# Fitting a nanobody to CheW

On the bacterial chemotaxis protein CheW, the nanobody in this study covers a surface made mostly of β-strands, where nonpolar side chains lie beside charged ones. Every complex here is a computer model, and every binding outcome is a prediction drawn from such models.

Target sequence: MSDITTLQYLTFALGEEVFALETGCVREVIELVPVTRIPKTPPFMRGVINLRGHAVPVVDLRIKFDMPTAHDTVNTCIIIVDVEVEGENCYMGAIVDSVREVFEMTSDQINPPPRMGTSIRADFIRGMGKQNEEFIMILDIGKVFSQEELALVLEKEGTEA

Starting nanobody: QVQLQESGGGLVQAGGSLRLSCTVSGRISIPATMGWFRQAAGKGREFVAAMRWLFGTTYHTDSVKGRFTISKDSAKNTMYLQMNSLKPEDTAVYYCAHQRSSGIDVDDEYYYNWGQGTQVTVSS

Structure prediction before any mutation:
């Protein structure tokens, strides 16, 4: 009878909006480090970073979601996630305005997302949760990255040297 | 930006206990991993323990497992190292530091903001 699962979520901010990722896909959070640009990539692709000798492509979620501002501050972070691209796991970085906390939520506490008049595509959103009277939009990070976009960018950044 | 200050060191008999504190002044910038290192006279700096601040995960080097416990008090911006069953080989200057990330690294090259250190001397 206890088929309700409990999962951990990492909350973060994009502008005034609060989002979350399931921590199962989160490798780590790092502070913003110098990003090496890859020419002729979409605007939301900031480039690549060196993470312990590995080249990791970085997406700016503020730009991907058409947020009003993409100003970097001392709070700007990169969330490193493990995503599957064409049957292979790879690391991707997601730039966010700040990281808040990790909290637990049961599966029955997650509701279908209402449309809130944002530019964020509905298929990027797994659901909506609530913490401390604050609504939290839970992303499906695997859906946020187009397989074709990821394959194209990974091929280009794989030739960096 | 972030300043770290160790305290709680001193002289203790073998088998005794000490609790080190690392007080963070200013804002914890990124929810980065914080760690304890130690350096005995004439030796290199050695990893002791770390805590992923954001996730609460802790890691201890094998020589201190079961004797040392790393913890935090977020309201006081303080990390602790409870050291029990102390041995003379634990004698060292103990430093706290933090990484630029929430991962765990045992090499001191990945830690950038260091305290001044506190001496722990364990007599036989």
């Amino acid at each position: 009878m206890s088929d309700i699962t409990t999962l951990q979520y990492l909350t973060f901010a994009l502008g005034e909006e609060v989002f979350a990722l399931e921590t199962g896909c989160v490798r780590e959070v790092i502070e913003l480090v110098p990003v090496t640009r890859i020419p002729k990539t979409p605007p939301f692709m900031r480039g690549v970073i060196n993470l312990r000798g590995h080249a990791v492509p970085v997406v700016d979620l503020r730009i991907k979601f058409d947020m009003p501002t993409a100003h970097d501050t001392v709070n700007t972070c990169i969330i490193i996630v493990d995503v599957e691209v064409e049957g292979e796991n790879c690391y991707m970085g997601a730039i966010v305005d700040s990281v808040r906390e990790v909290f637990e939520m049961t599966s029955d506490q997650i509701n279908p997302p209402p449309r809130m008049g944002t530019s964020i595509r509905a298929d990027f959103i797994r659901g909506m949760g609530k913490q401390n009277e604050e609504f939290i939009m839970i992303l499906d990070i695997g859906k946020v990255f187009s397989q074709e976009e990821l394959a194209l960018v990974l091929e280009k950044e794989g030739t960096e040297a | 930006q972030v300043q770290l200050q160790e305290s709680g060191g001193g002289l203790v008999q073998a088998g005794g206990s000490l609790r080190l504190s690392c007080t963070v002044s200013g804002r914890i910038s990124i929810p980065a991993t914080m760690g304890w290192f130690r350096q005995a006279a004439g030796k290199g700096r050695e990893f002791v323990a770390a805590m992923r601040w954001l996730f609460g995960t802790t890691y201890h080097t094998d020589s201190v497992k079961g004797r040392f416990t790393i913890s935090k008090d977020s309201a006081k911006n303080t990390m602790y190292l409870q050291m029990n069953s102390l041995k003379p080989e634990d004698t060292a200057v103990y430093y706290c530091a933090h990484q630029r990330s929430s991962g765990i690294d045992v090499d001191d090259e990945y830690y950038y903001n260091w305290g001044q250190g506190t001496q722990v001397t364990v007599s036989s």

Residues are numbered sequentially along each chain, without an antibody numbering scheme. Each round mutates the template, meaning the best design so far, and is compared with it. All mutations are in the nanobody's binding loops: CDR1, CDR2 and CDR3.

## Round 1

Problem: What does Met34 to Leu do in CDR1?

Solution: Predicted binding is weaker. Met34 has no steady contact with CheW, yet the variant cannot be placed reliably on the target. The contacts offer no explanation.

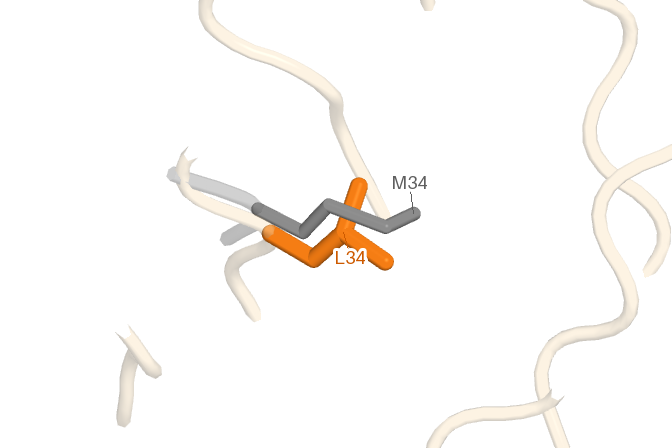
Met34 to Leu, with the old side chain gray and the new one orange; target residues, blue in these close-ups, are too distant to appear here. Throughout, dashed lines are the polar contacts of just the one model drawn; the discussion ignores those that don't recur across predictions.

## Round 2

Problem: How does Arg100 to Val fare in CDR3?

Solution: It comes out behind in the prediction, with an uncertain pose. Nanobody Arg100 forms a salt bridge and a backbone-to-backbone hydrogen bond with CheW Glu31. Valine cannot pair with that charge, and its branching may also disturb the backbone.

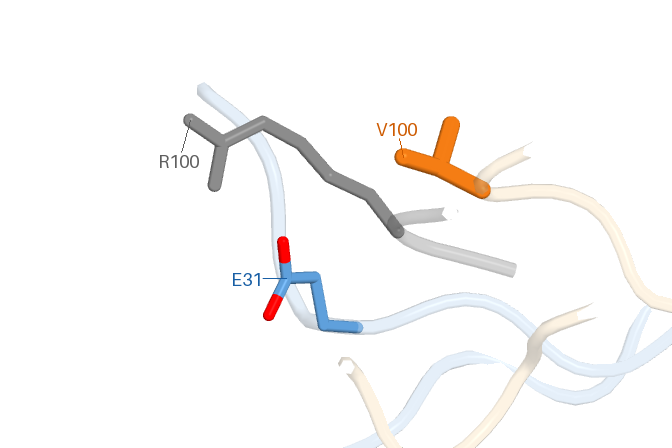
Arg100 to Val beside CheW Glu31.

## Round 3

Problem: What follows from Pro31 to Val in CDR1 with Thr57 to Ser in CDR2?

Solution: Predicted binding is about the same, so the template stays. Proline only grazes CheW Val99, whereas valine rests against CheW Val29 and Ile30, and nanobody Phe55 also reaches that Val29. Position 57 makes no steady contact either way. Added packing does not guarantee a gain.

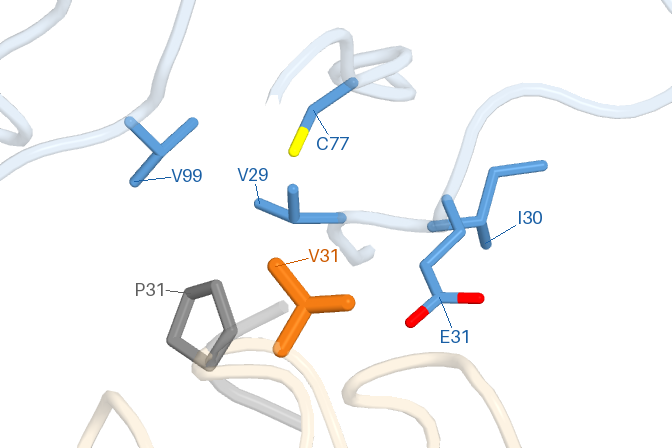
Pro31 to Val among CheW Val29, Ile30 and Val99.

## Round 4

Problem: What happens with Ala32 to Ser in CDR1 and Gly103 to Arg in CDR3?

Solution: The pair falls behind in the prediction and yields no dependable pose. In the template, Ala32 has no steady target contact and Gly103 just brushes CheW Glu28 and Arg52. Either mutation could be responsible.

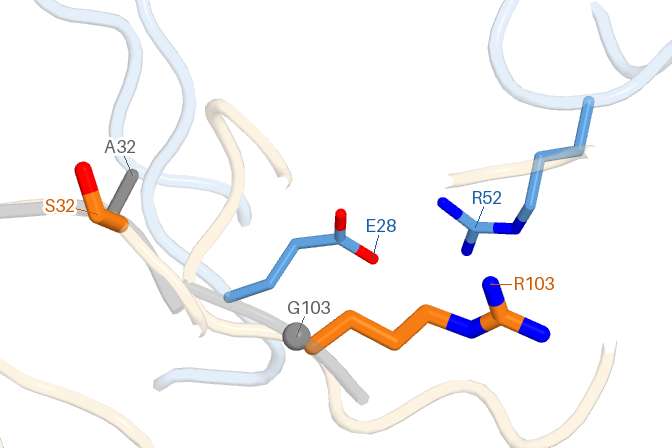
Gly103 to Arg and Ala32 to Ser, with CheW Glu28 and Arg52.

## Round 5

Problem: How does CDR3 respond to Gln99 to Leu plus Val106 to Pro?

Solution: Binding is predicted to weaken, and the model settles on no clear arrangement. Gln99 only skims CheW Arg52, and Val106 makes no lasting contact. Proline may restrict the loop's shape, but its effect is not isolated.

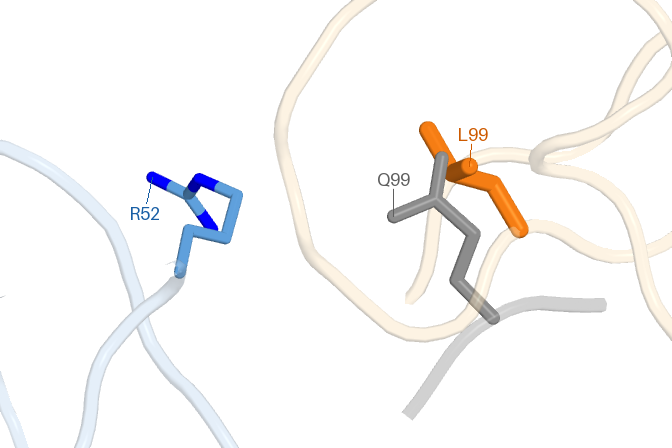
Gln99 to Leu near CheW Arg52.

## Round 6

Problem: What is the effect of Trp53 to Leu in CDR2?

Solution: Predicted binding is stronger, and this becomes the template. Neither side chain touches CheW steadily, but nanobody Tyr110 now lies against CheW Arg52. The benefit may be indirect, with the smaller residue letting the loops settle differently.

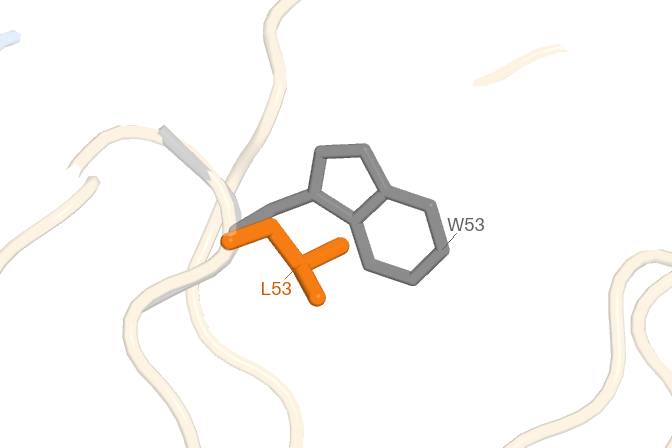
Trp53 to Leu, with no target residue close enough to draw.

## Round 7

Problem: What does Gly103 to Arg do alone?

Solution: The prediction is roughly level, and the template stays. Glycine hardly reaches CheW Glu28, while arginine packs against both Glu28 and Arg52, bringing two positive charges close. Nanobody Pro31 gains contact with CheW Val29, but nanobody Ile30 loses CheW Val29, Ile30 and Cys77. Gains and losses seem to cancel.

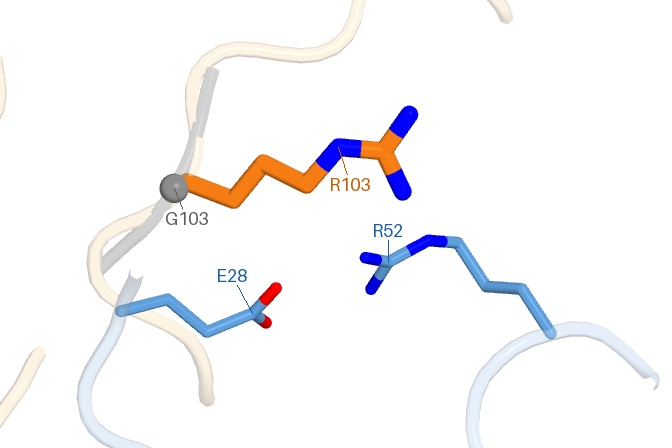
Gly103 to Arg beside CheW Glu28 and Arg52.

## Round 8

Problem: How do Ser29 to Tyr in CDR1 and Ser101 to Gly in CDR3 fare together?

Solution: Predicted binding is much weaker, with no trustworthy pose. In the template, Ser29 hydrogen-bonds to CheW Glu31, while Ser101 hydrogen-bonds to CheW Glu28 and touches its Ile30. Tyrosine may crowd the first site, and glycine removes the hydroxyl from the second.

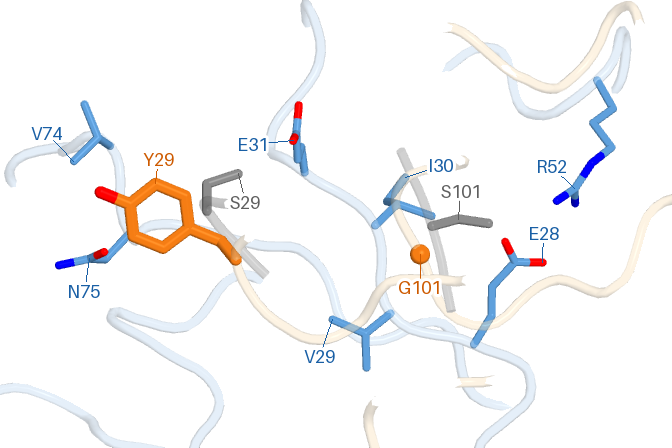
Ser29 to Tyr and Ser101 to Gly, laid onto the template's pose near CheW Glu28, Ile30 and Glu31.

## Round 9

Problem: What comes of Ile30 to Phe in CDR1?

Solution: It comes out ahead in the prediction and is carried forward. The ring meets the same CheW residues as isoleucine (Val29, Ile30, Glu31 and Cys77), perhaps covering this largely nonpolar patch more fully. Nanobody Ser29 also gains a hydrogen bond to the backbone of CheW Val74.

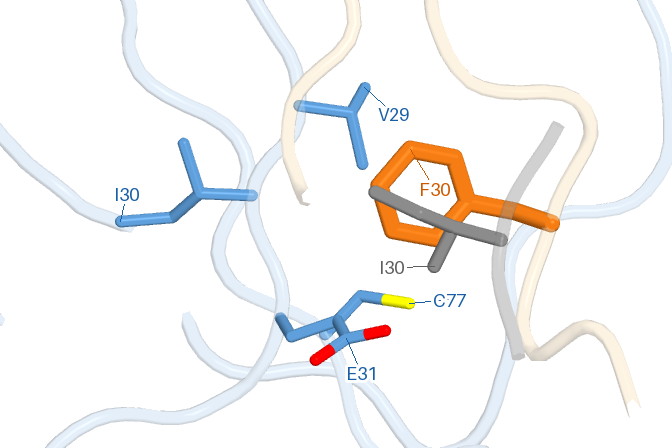
Ile30 to Phe against CheW Val29, Ile30, Glu31 and Cys77.

## Round 10

Problem: What does Ser29 to Arg do in CDR1?

Solution: Predicted binding is far weaker, and the variant's placement is unclear. Serine's short side chain suits its hydrogen bond to the backbone of CheW Val74. Arginine probably cannot reproduce that geometry, even with CheW's acidic Glu31 nearby.

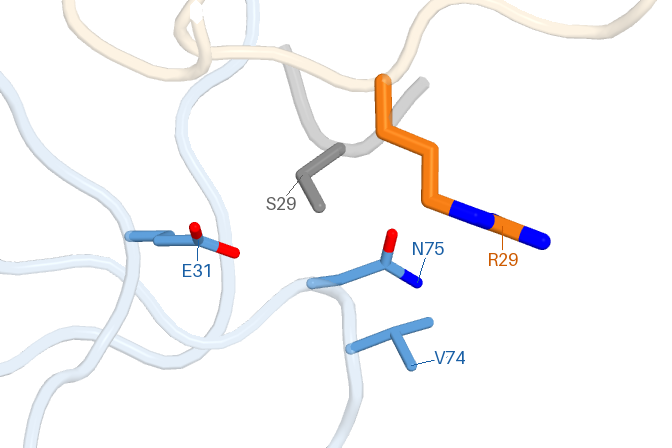
Ser29 to Arg near CheW Glu31, Val74 and Asn75.

## Round 11

Problem: What about Ser29 to Asn with Phe55 to Val in CDR2?

Solution: This variant lands far behind in the prediction, without a reliable pose. Asparagine may disrupt serine's bond to CheW Val74, and valine may be too short to replace the ring lying on CheW Thr23 and Val102. The two effects cannot be separated.

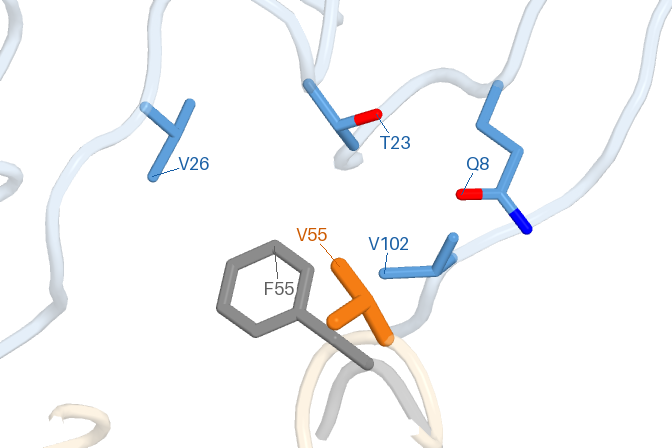
Phe55 to Val near CheW Thr23 and Val102.

## Round 12

Problem: How does Gly103 to Arg fare on the Phe30 template?

Solution: Predicted binding is much weaker, and no convincing complex emerges. Glycine's faint contact with CheW Glu28 explains little. Only nanobody position 30 differs from round 7, which suggests that arginine's effect depends on CDR1.

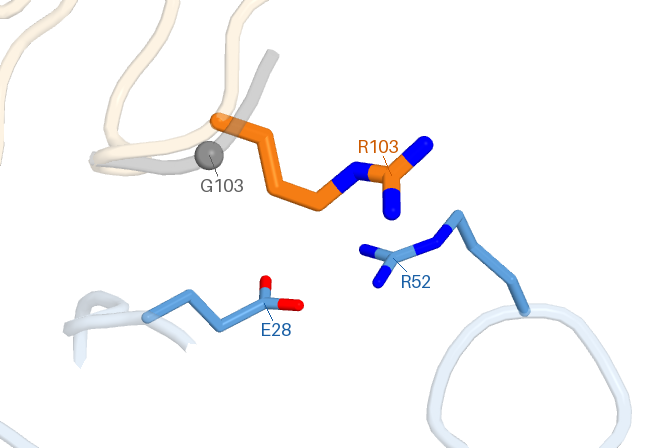
Gly103 to Arg, with CheW Glu28 and Arg52.

## Round 13

Problem: What follows from Arg27 to Ser in CDR1 and Ser102 to Trp in CDR3?

Solution: The pair trails far behind in the prediction, its pose unresolved. In the template, nanobody Arg27 leans on CheW Val74, and Ser102 nestles against CheW Val29, hydrogen-bonding to its backbone through both side chain and main chain. Tryptophan may not fit there, though losing the arginine could also matter.

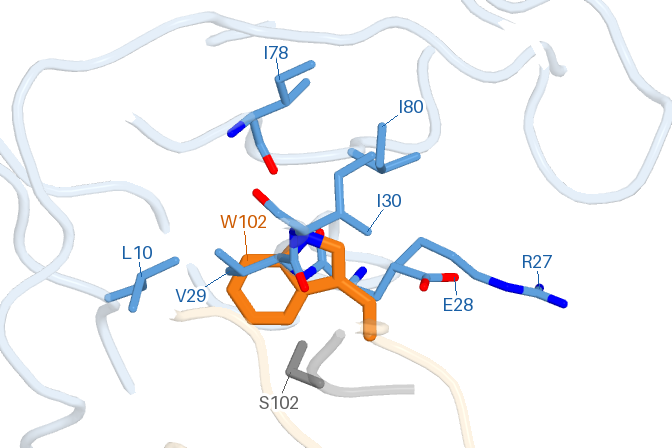
Ser102 to Trp, laid onto the template's pose near CheW Leu10, Glu28 and Val29.

## Round 14

Problem: What do Phe30 to Lys and Pro31 to Val do together in CDR1?

Solution: Predicted binding is stronger, giving a new template. Lysine leaves phenylalanine's patch, packs against CheW Val99 and hydrogen-bonds to the backbone of CheW Val99 and Arg100. Valine covers CheW Val29 and Ile30, where proline had no steady contact. The two appear to divide polar and nonpolar work, though neither is tested alone here.

Elsewhere, nanobody Ser29 trades its Val74 bond for packing on CheW Glu31. Phe55 and Asp105 gain packing on CheW Val29 and Arg52, respectively, while Leu54 loses CheW Glu101.

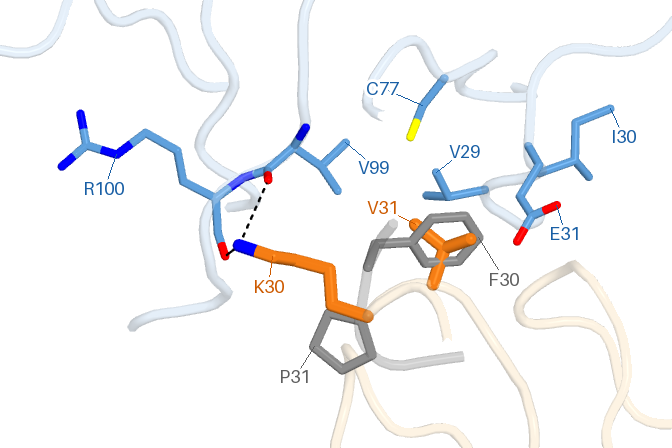
Phe30 to Lys and Pro31 to Val, with CheW Val29, Ile30, Val99 and Arg100.

## Round 15

Problem: How does Ala32 to Ser fare with Ile104 to Leu in CDR3?

Solution: Binding is predicted to be far weaker. Neither position contacts CheW steadily, before or after. However, nanobody Arg100 loses its backbone bond to CheW Glu31, Ser101 leaves CheW Ile30, and Phe55 leaves CheW Val29. One or both mutations probably shift the loops.

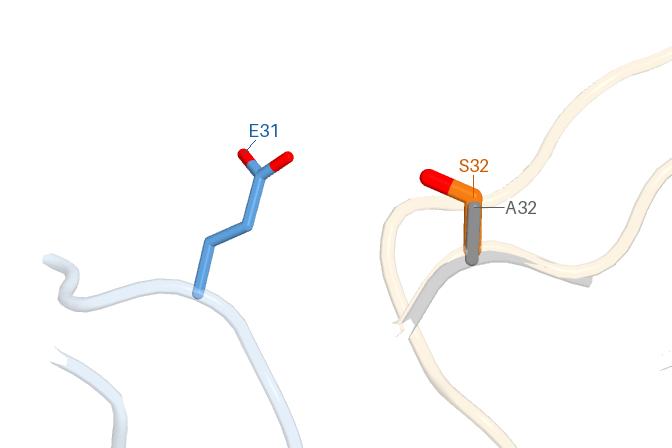
Ala32 to Ser near CheW Glu31.

## Round 16

Problem: What is the effect of Arg100 to Leu in CDR3?

Solution: It comes out behind in the prediction. Leucine still packs against CheW Glu31 but lacks arginine's backbone bond to it. Nanobody Ser29 gains a hydrogen bond to that glutamate, while Ser101 slips off CheW Ile30. As in round 2, a nonpolar replacement seems ill suited to this acidic neighbor.

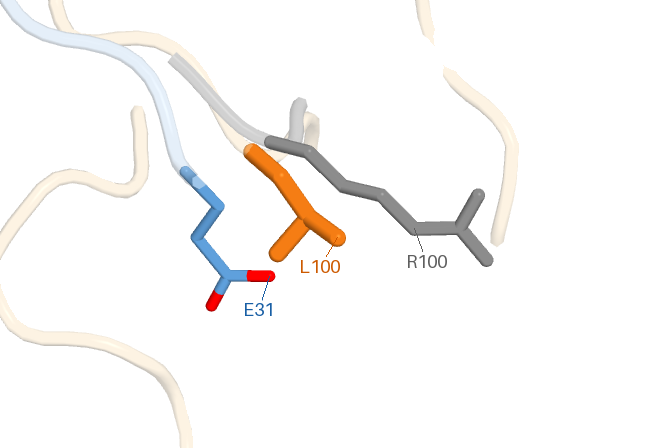
Arg100 to Leu beside CheW Glu31.

## Round 17

Problem: What happens when Gln99 to Leu accompanies Gly103 to Arg in CDR3?

Solution: The pair comes out ahead in the prediction and becomes the template. Leu99 gives up glutamine's faint contact with CheW Arg52. Arg103 packs against CheW Glu28 and Arg52, which glycine only grazed, and forms a salt bridge with Glu28. That bridge, absent in round 7, may outweigh the nearby like charge, but Leu99 could also contribute.

Nanobody Val31 and Ser102 gain packing on CheW Glu31 and Val29, respectively. Lys30 loses its bond to CheW Val99, Phe55 leaves CheW Val29, and Ser101 leaves CheW Ile30.

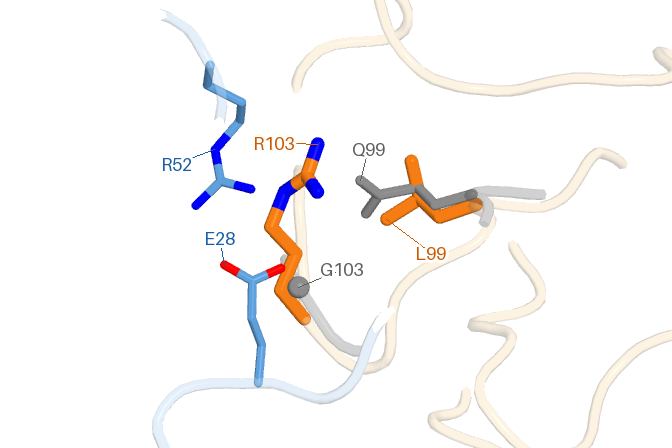
Gly103 to Arg and Gln99 to Leu, with CheW Glu28 and Arg52.

## Round 18

Problem: What does Ser102 to Tyr do in CDR3?

Solution: Predicted binding is far weaker, with no credible pose. Serine sits tightly against CheW Val29, hydrogen-bonded to its backbone. A large ring probably prevents that close approach, consistent with the tryptophan variant in round 13.

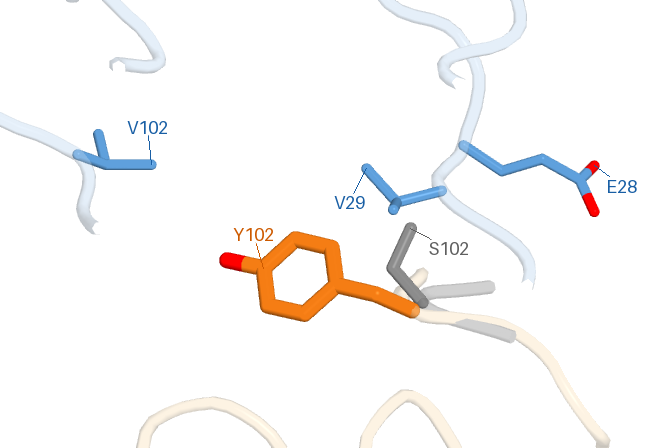
Ser102 to Tyr near CheW Glu28, Val29 and Val102.

## What CheW wants from a binder

The best design comes from round 17. It carries Ile30 to Lys, Pro31 to Val, Trp53 to Leu, Gln99 to Leu and Gly103 to Arg. Its predicted binding is far stronger than the starting nanobody's, and its interface is modeled with confidence.

Final nanobody: QVQLQESGGGLVQAGGSLRLSCTVSGRISKVATMGWFRQAAGKGREFVAAMRLLFGTTYHTDSVKGRFTISKDSAKNTMYLQMNSLKPEDTAVYYCAHLRSSRIDVDDEYYYNWGQGTQVTVSS

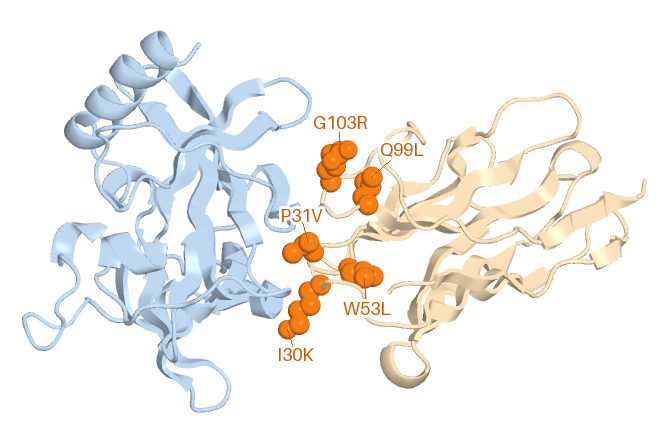
The final complex, with CheW pale blue, the nanobody pale orange and the mutated side chains as orange spheres.

The predictions favor a CDR3 that hydrogen-bonds along the CheW strand from Glu28 to Glu31. Nanobody Arg100 pairs with the backbone of Glu31, Ser101 bonds to Glu28, and a small Ser102 fits against Val29. Arg103 adds a salt bridge to Glu28, but features in a gain only alongside Lys30, Val31 and Leu99.

Around this core, the favored design uses nonpolar side chains: Val31 on CheW Val29, Ile30 and Cys77; Leu54 on CheW Leu10, Val29, Val99 and Val102; and Phe55 on CheW Thr23 and Val102. Lys30 reaches the backbone of CheW Arg100, and Tyr110 rests on CheW Arg52.

The predictions argue against larger residues at nanobody positions 29 and 102, and against valine or leucine at 100. They also advise care away from the interface, since Met34 to Leu and both variants carrying Ala32 to Ser come out behind.